Designing a minibinder against a DUF4037 domain-containing protein

The target was a DUF4037 domain-containing protein from Oscillospiraceae, and the binder was an 86-residue miniprotein with three helices.

Target sequence: MEQKRLDLYTFSERQLILLNTCINAWRGSTFWALMYMQSRLFHAENVDSIYRELQAQPAQYDQIMERYYGIQLIVGAAAAGSPLYRYYAAYLDALDARQRSQAERIRCQWLDLNRLTAARLSALNPHWDASLWSSMFIHNTTLLCDAADQDLLGNYHAISASYLLLDQLACEMGEYMSVGIIRQFHIS

Starting binder sequence: MSKKEEFELNQKFQFLLFKANRIVNDLRVKYSTKKDFEEAYEVVEEVIEAYEELKSKTGIDEFEDVINEFKRIRKQILKVIESFSN

Folding the sequences together gives this model.
């Protein structure tokens, strides 16, 4: 059966499977975080089901990191999932309660975790630069927090624009993650 | 449009957008059949139609960014569909 790809890559099929898996892990977390934000701030009836979907997202990232680096990586789970939704949920709770000082403290704690996570990832893989990981994580947190701030103000158009930017960033993080693993483990 | 209706419409279309992005990414990285490209074309068309409706109902110009990105993707997919032997 004739088959094609939308883009021509020089990567092998094994490399492309890993690339796609990494991109989807980051993409899933971002999408469900935004869905949760909208449902939480709107007080929608679907908020609990959306939160459960968000809670399920780290598993894909955790499986990749376990395969290549082992289970000891709480830091890996923190990067893609579990702390993401906990910090974002706390940020959203503070926003909904109009506790601006508390929301800012949570955002700062989250940014500190991003820097720590970037350093820990860089220590695992010589092809992962801590400043680049940190930049991407900080940008991701900033976009999520900005989207929530705008949603609270009733500015729905910012959410769709934020989704496009966050999705592009998820693809960048997934690509960076996968290329570093491919290089370190000589995946051919 | 009521706030509730606007919220529901936006979430519906964001689900569609998420589905479309995953399908298109799969086409970029996996060898896929003509049928797979044709199915992706239909989902991409749904995104375009959905965000044209959202822009029309809300007057929000920023939805044009989504529309234009997916029109570009639709054109790419069509080129590949036309390149298949049958």
């Amino acid at each position: 059966m004739e088959q094609k790809r939308l883009d021509l890559y020089t990567f092998s099929e094994r490399q492309l499977i890993l690339l796609n898996t990494c991109i989807n892990a980051w993409r899933g977390s971002t999408f469900w975080a935004l869905m949760y934000m909208q449902s939480r701030l709107f007080h929608a009836e679907n908020v609990d089901s959306i939160y459960r979907e968000l809670q399920a997202q780290p598993a894909q990232y955790d499986q990749i990191m376990e395969r290549y680096y082992g289970i000891q990586l709480i830091v890996g789970a923190a990067a893609a999932g579990s702390p993401l939704y906990r910090y974002y949920a706390a940020y959203l709770d503070a926003l909904d309660a109009r506790q601006r000082s508390q929301a800012e403290r949570i955002r700062c704690q989250w940014l500190d975790l991003n820097r720590l996570t970037a350093a820990r990832l860089s220590a695992l893989n010589p092809h992962w630069d801590a400043s680049l990981w940190s930049s991407m994580f900080i940008h991701n947190t900033t976009l999520l927090c900005d989207a929530a701030d705008q949603d609270l103000l009733g500015n729905y158009h910012a959410i769709s624009a934020s989704y496009l930017l966050l999705d592009q960033l998820a693809c960048e993080m997934g690509e960076y993650m996968s290329v570093g693993i491919i290089r370190q483990f000589h995946i051919s | 449009m009521s706030k509730k209706e606007e919220f529901e419409l936006n979430q519906k279309f964001q689900f569609l957008l998420f589905k479309a992005n995953r399908i298109v990414n799969d086409l970029r990285v996996k060898y896929s059949t003509k049928k797979d490209f044709e199915e992706a074309y239909e989902v991409v068309e749904e995104v375009i139609e959905a965000y044209e409706e959202l822009k029309s109902k809300t007057g929000i110009d920023e939805f044009e960014d989504v529309i234009n990105e997916f029109k570009r993707i639709r054109k790419q997919i069509l080129k590949v569909i036309e390149s298949f032997s049958n």

The site combined a largely helical face of the target, including Phe31, Trp32, Met35, Gln38, Phe42 and the stretch from Tyr156 to Leu164, with its N-terminal loop. The binder's first helix lay along the helical face. The end of that helix, the following loop and the binder's C-terminal region met the target's Met1 to Asp7.

All structures and outcomes described here were computed, and none was measured experimentally. Each variant was made from the best design so far and compared with it.

1. Ser85Thr, near the binder's C-terminus, left the ranking essentially unchanged. Serine had hydrogen-bonded to the target's Glu2 through both backbone and side chain, and threonine did the same. With the hydroxyl preserved, the extra methyl group apparently offered little. The starting design remained the best so far.

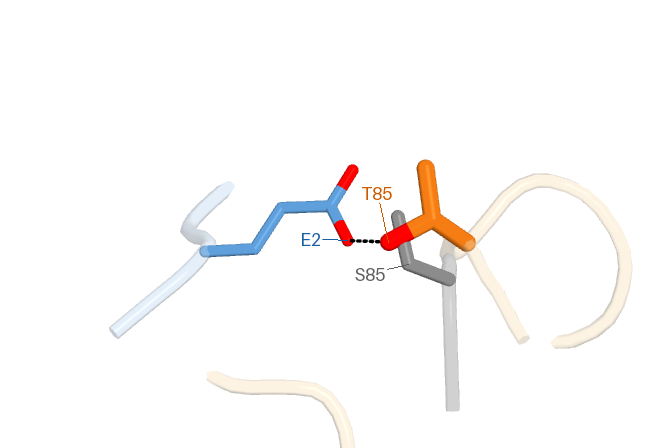
Ser85Thr beside the target's Glu2, with the old binder laid onto the new pose, the old side chain in gray, the new one in orange and target residues in blue. Only one of the repeated predictions is pictured each time, with dashes for its possible hydrogen bonds; the discussion ignores those that don't recur across predictions.

2. Lys3Ser, at the start of the first helix, ranked higher and was carried forward. Neither side chain did more than graze the target's Phe42 and Tyr156. Further along, binder Asn10 exchanged its hydrogen bond to the target's Gln38 for bonds to Ser160 and the Tyr156 backbone, and binder Gln14 came against the target's Tyr163. The benefit may have been indirect, with a smaller side chain letting the helix settle differently.

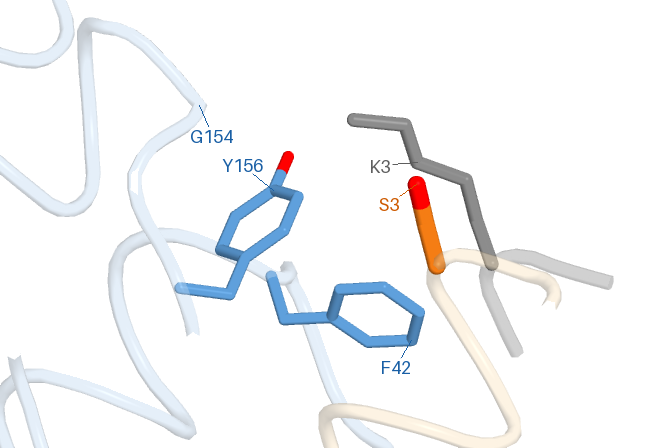
Lys3Ser near the target's Phe42, Gly154 and Tyr156.

3. Val80Trp, in the third helix, was strongly disfavored by the calculation and was dropped. Valine had rested against the target's Lys4, and tryptophan reached Leu6 as well. However, the binder's Asn10, Gln11 and Gln14 each gave up a hydrogen bond on the helical face, although Gln11 found another. The bulky indole may have disturbed the seating of the whole binder, outweighing the added local contact.

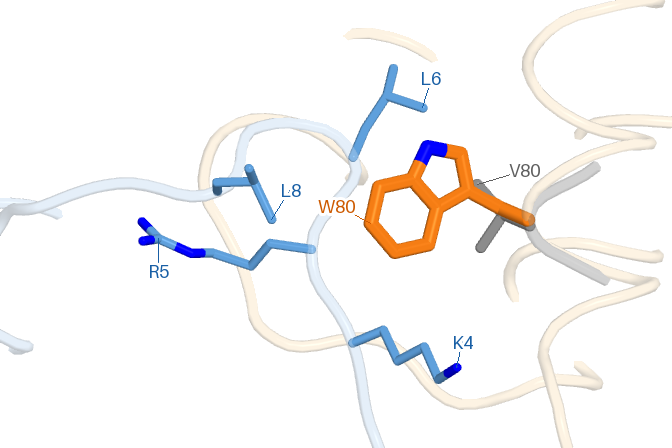
Val80Trp with the target's Lys4, Arg5, Leu6 and Leu8, the old binder laid onto the new pose.

4. Ser3Lys and Gln14Val, both in the first helix, together came out behind in the prediction. The restored lysine leaned on the target's Tyr156. Valine lost the glutamine's hydrogen bond to the target's Gln38 but sat among Phe31, Met35, Ile159, Ser160 and Tyr163, mostly nonpolar surroundings that would seem to suit it. Because the pair also undid the earlier favorable substitution, the loss could not be assigned to valine. Neither was kept.

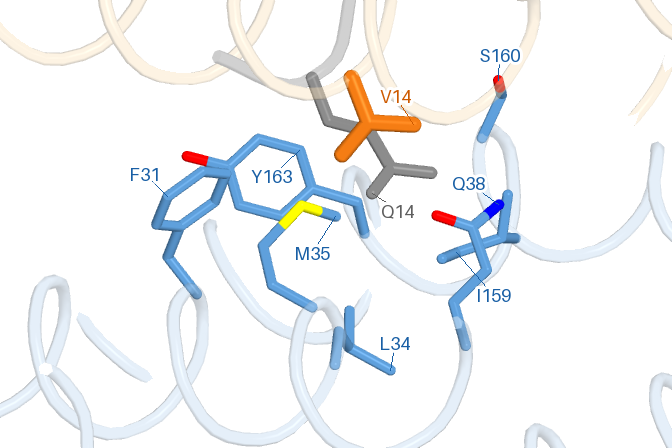
Gln14Val among the target's Phe31, Met35, Gln38, Ile159, Ser160 and Tyr163.

5. Tyr31Phe, in the loop after the first helix, made no appreciable difference to the ranking and was not adopted. Phenylalanine lay against the target's Gln3, Lys4 and Arg5 as tyrosine had, but could not form the hydrogen bond to Arg5. This suggested that the ring was the useful part and the hydroxyl was dispensable.

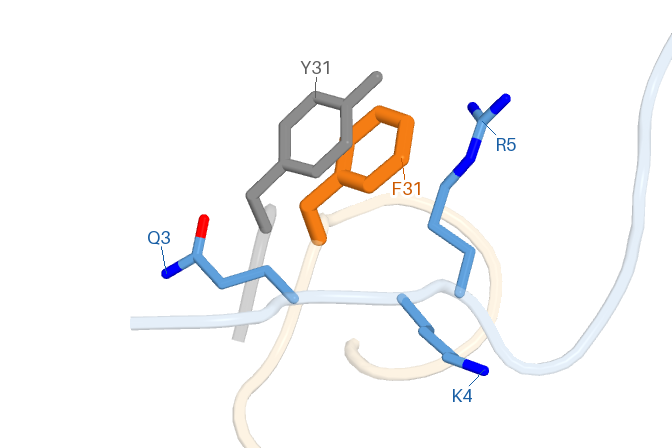
Tyr31Phe against the target's Gln3, Lys4 and Arg5.

6. Phe63Leu, in the loop before the third helix, and Ile77Phe, within that helix, ranked worse as a pair and were discarded. Phe63 had covered the target's Ser160, Ala161 and Leu164, whereas leucine only brushed Ser160. At position 77, both side chains contacted the target's Leu6. The lost aromatic cover at position 63 was the more visible cost, although neither substitution was tested alone.

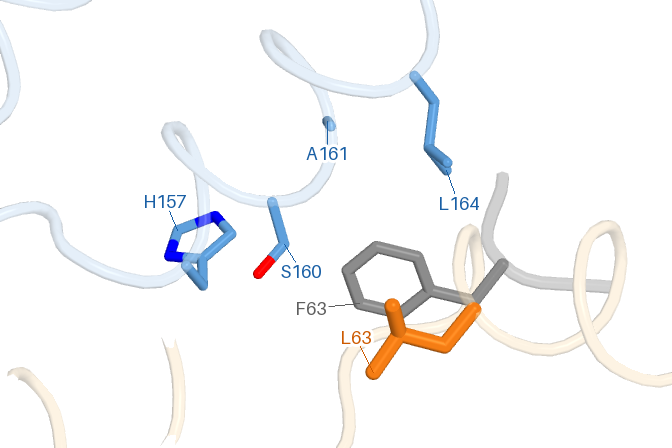
Phe63Leu near the target's His157, Ser160, Ala161 and Leu164.

7. With Ser3Thr and Glu6Arg in the first helix, predicted affinity was much lower. Threonine pressed against the target's Phe42 and Tyr156, which serine had scarcely reached, and arginine lay against Tyr156 as glutamate had. Binder Asn10 lost its hydrogen bonds to the target's Ser160 and Tyr156 backbone, and binder Gln11 lost its bond to the Met35 backbone. Crowding near Tyr156 may have shifted the helix, but the two substitutions could not be separated. The Lys3Ser design stayed in place.

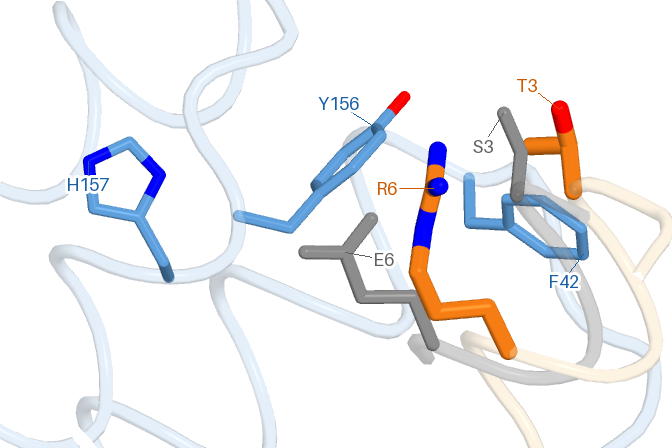
Ser3Thr and Glu6Arg beside the target's Phe42, Tyr156 and His157.

8. Gln11Gly, in the first helix, ranked far lower and was rejected. Glutamine had lain against the target's Met35 and hydrogen-bonded to its backbone, as well as to Ser39 and Asn46. The glycine variant could not be placed reliably, so its contacts were unknown. Removing the side chain probably left a gap, and glycine also tends to destabilize helices.

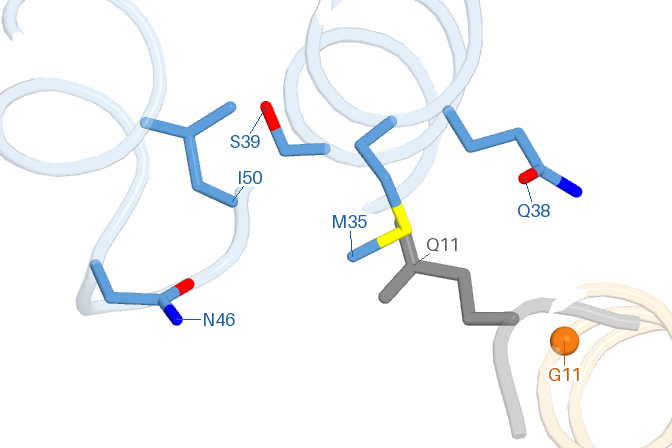
Gln11Gly with the target's Met35, Gln38, Ser39, Asn46 and Ile50.

9. Phe15Val, one helical turn further on, fell far behind in the prediction and was not retained. Phenylalanine had nestled against the target's Phe31 and Trp32, while valine made only glancing contact with Phe31 and Met35. Hydrophobic character alone was apparently insufficient here, since the short, branched side chain could not reach across this aromatic patch.

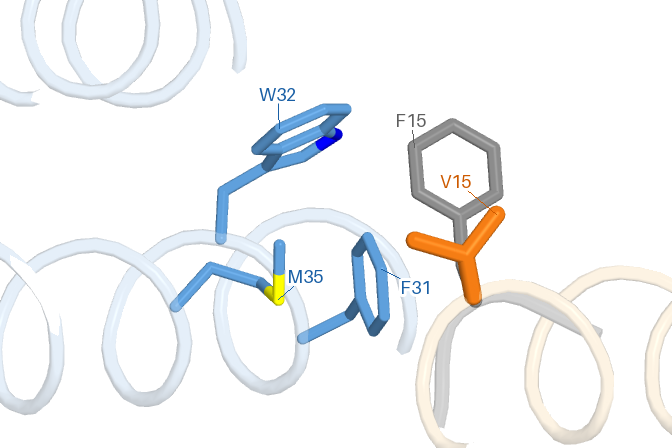
Phe15Val facing the target's Phe31, Trp32 and Met35.

10. Tyr31Trp was favored by the calculation and joined Lys3Ser in the best design so far. Tryptophan kept the contacts with the target's Gln3, Lys4 and Arg5 and, like phenylalanine, lacked the hydrogen bond to Arg5. Since phenylalanine had been neutral, the gain plausibly came from the broader ring covering more of this loop. Elsewhere, binder Phe7 reached the target's Tyr156, and binder Asn10 traded its bond to the Tyr156 backbone for one to His157.

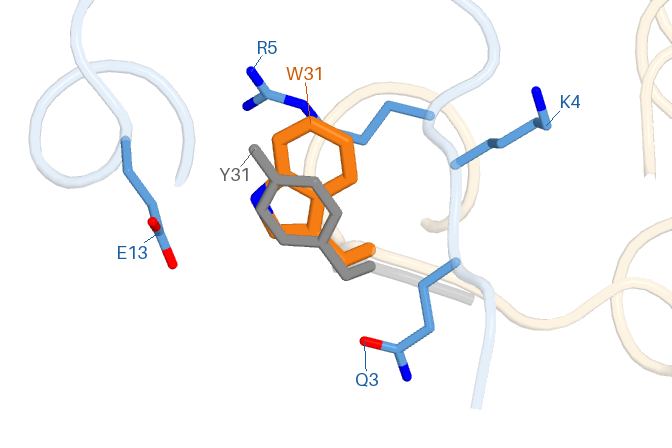
Tyr31Trp with the target's Gln3, Lys4, Arg5 and Glu13.

11. Phe7Arg, in the first helix, ranked much worse and was set aside. The phenyl ring had sat among the target's Gln38, Ser39, Phe42, Ala44 and Tyr156. Arginine retained Phe42 and Tyr156 and formed a salt bridge and a backbone hydrogen bond with Asp151, but left the other neighbors. Binder Glu6 and Asn10 also lost their hydrogen bonds to the target's His157. The new charge pair apparently could not replace a well-seated ring.

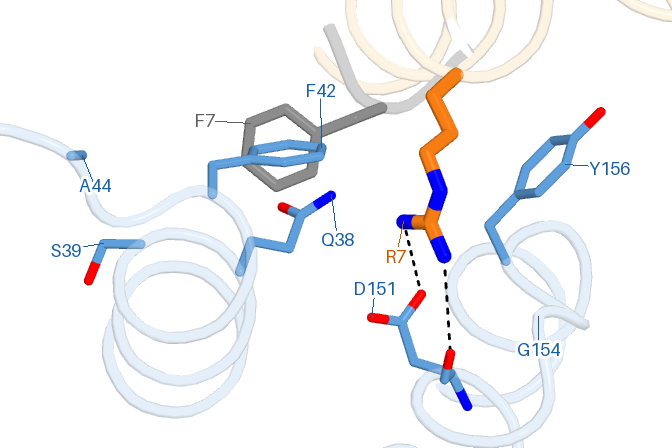
Phe7Arg among the target's Gln38, Ser39, Phe42, Ala44, Asp151 and Tyr156.

12. Glu62Gln, in the loop before the third helix, came out about level in the prediction, so glutamate stayed. It had been at the fringe of the target's Leu164, and glutamine was similarly distant from Ala161, Leu164 and Leu165. With so little contact, the negative charge seemed to matter little.

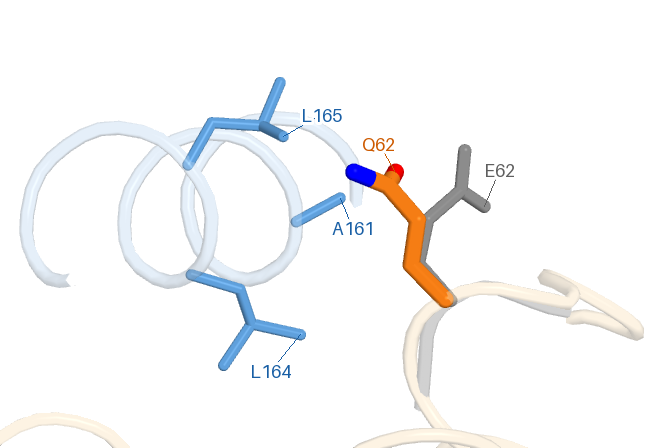
Glu62Gln near the target's Ala161, Leu164 and Leu165.

13. Lys30Tyr, in the loop after the first helix, was heavily disfavored and was not kept. Lysine had only skimmed the target's Lys4 and Arg5, and tyrosine only skimmed Tyr9, but the binder shifted its pose. It gained contacts with the target's Glu2, Glu13 and Leu16, while binder Phe7 and Asn10 withdrew from the target's Tyr156 and Asn10 lost its bond to His157. The movement probably caused the penalty, though the slight contacts at position 30 did not explain why it occurred.

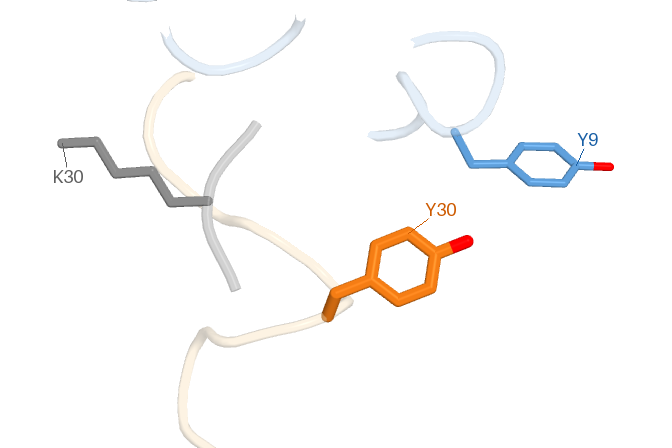
Lys30Tyr near the target's Tyr9, with the old binder laid onto the new pose.

14. Gln11Leu ranked about the same as the best design so far, which was retained. Leucine preserved the packing against the target's Met35 and Gln38 while giving up the hydrogen bonds to Ser39, Asn46 and the Met35 backbone. Taken with the glycine result, this suggested that position 11 needed a helix-compatible side chain to fill the space more than it needed those bonds.

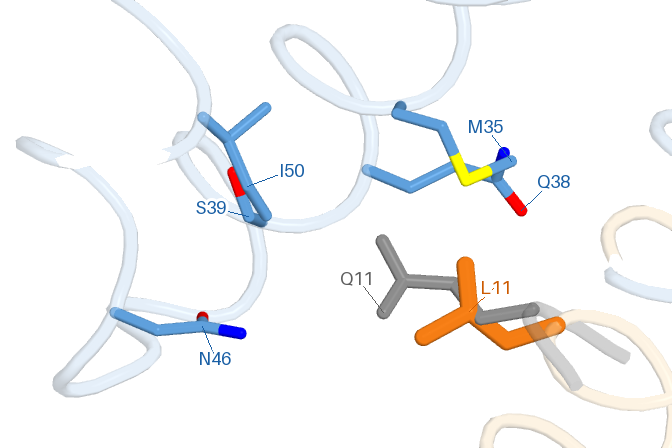
Gln11Leu with the target's Met35, Gln38, Ser39, Asn46 and Ile50.

15. Phe7Arg combined with Phe18His, both in the first helix, ranked far lower, and neither was carried forward. Phe7 had occupied its niche by the target's Phe42, and Phe18 had lain over Arg27, Gly28 and Phe31. The calculation found no dependable binding arrangement for the variant. Histidine is smaller and more polar than phenylalanine, but Phe7Arg had already been very costly alone, so the effect of Phe18His remained unknown.

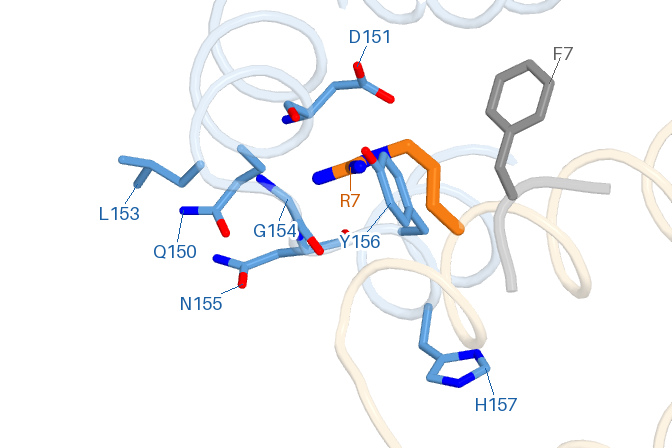
Phe7Arg near the target's Gln150, Asp151, Tyr156 and His157, with the variant laid onto the earlier design's pose.

16. Glu6Arg and Asn10Phe, a turn apart in the first helix, together raised the predicted affinity, and both were kept. Arginine stayed against the target's Tyr156 but lost glutamate's hold on His157. Phenylalanine gave up asparagine's hydrogen bonds to His157 and Ser160 and settled among Gln38, Tyr156 and Ile159. Binder Trp31 also gained a hydrogen bond to the target's Glu13. Burying a ring may have been worth more than the polar contacts, but neither substitution was isolated. Glu6Arg had earlier belonged to a strongly disfavored pair, so its own value was uncertain.

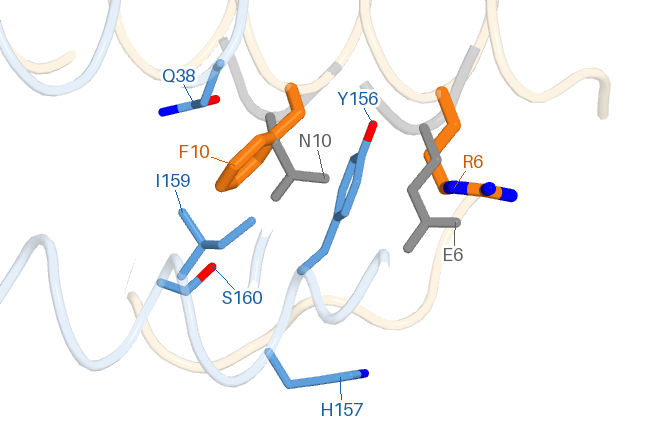
Glu6Arg and Asn10Phe with the target's Gln38, Tyr156, His157, Ile159 and Ser160.

17. Glu62Ser was neither favored nor disfavored to any clear degree and was not adopted. In this background, glutamate had hydrogen-bonded to the target's His157 and rested against His157 and Ser160. Serine kept the bond without the packing. As with glutamine, the result suggested that neither charge nor length mattered much at this position.

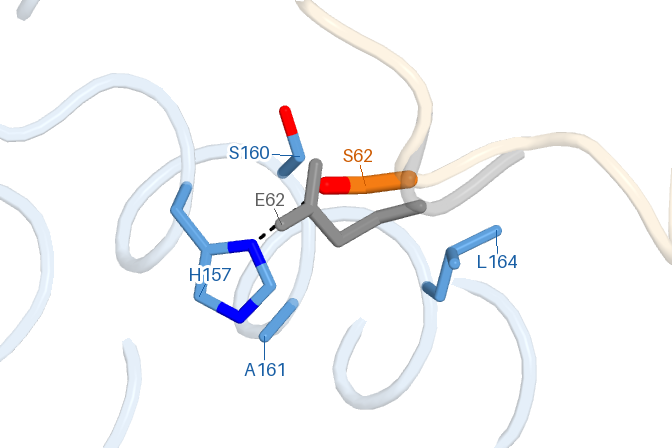
Glu62Ser near the target's His157, Ser160, Ala161 and Leu164.

The best design overall carried Lys3Ser, Glu6Arg, Asn10Phe and Tyr31Trp. It ranked far higher than the starting design, and its interface was predicted with confidence.

Final binder sequence: MSSKERFELFQKFQFLLFKANRIVNDLRVKWSTKKDFEEAYEVVEEVIEAYEELKSKTGIDEFEDVINEFKRIRKQILKVIESFSN

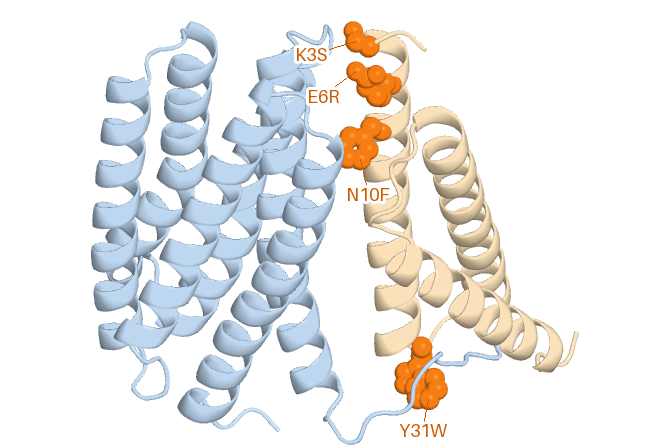
The whole final complex, with the target in pale blue, the binder in pale orange and the side chains that differ from the start as orange spheres.

On the target's helical face, the predictions favored large aromatic side chains from the binder's first helix. The evidence was clearest for Phe7, beside the target's Phe42, and Phe15, against Phe31 and Trp32. Binder Phe10 was favored together with Arg6, while Phe18 and Phe63 made aromatic contacts whose individual value was not established. Position 11 accepted either glutamine or leucine against the target's Met35, and small serine was preferred to lysine at position 3.

At the target's N-terminal loop, the predictions favored a broad ring at binder position 31, with tryptophan ahead of tyrosine. Backbone hydrogen bonds from binder Leu27 and Ser32 to the target's Leu6 and Lys4, and the salt bridge from binder Arg28 to the target's Asp7, persisted but were never tested directly. Binder positions 62 and 85 tolerated the polar replacements tried.

The predictions argued against arginine at binder position 7, glycine at 11, valine at 15, and bulky aromatics at 30 or 80. Overall, they favored side chains that filled the available surface while leaving the binder seated on both parts of the site, even at the cost of some hydrogen bonds.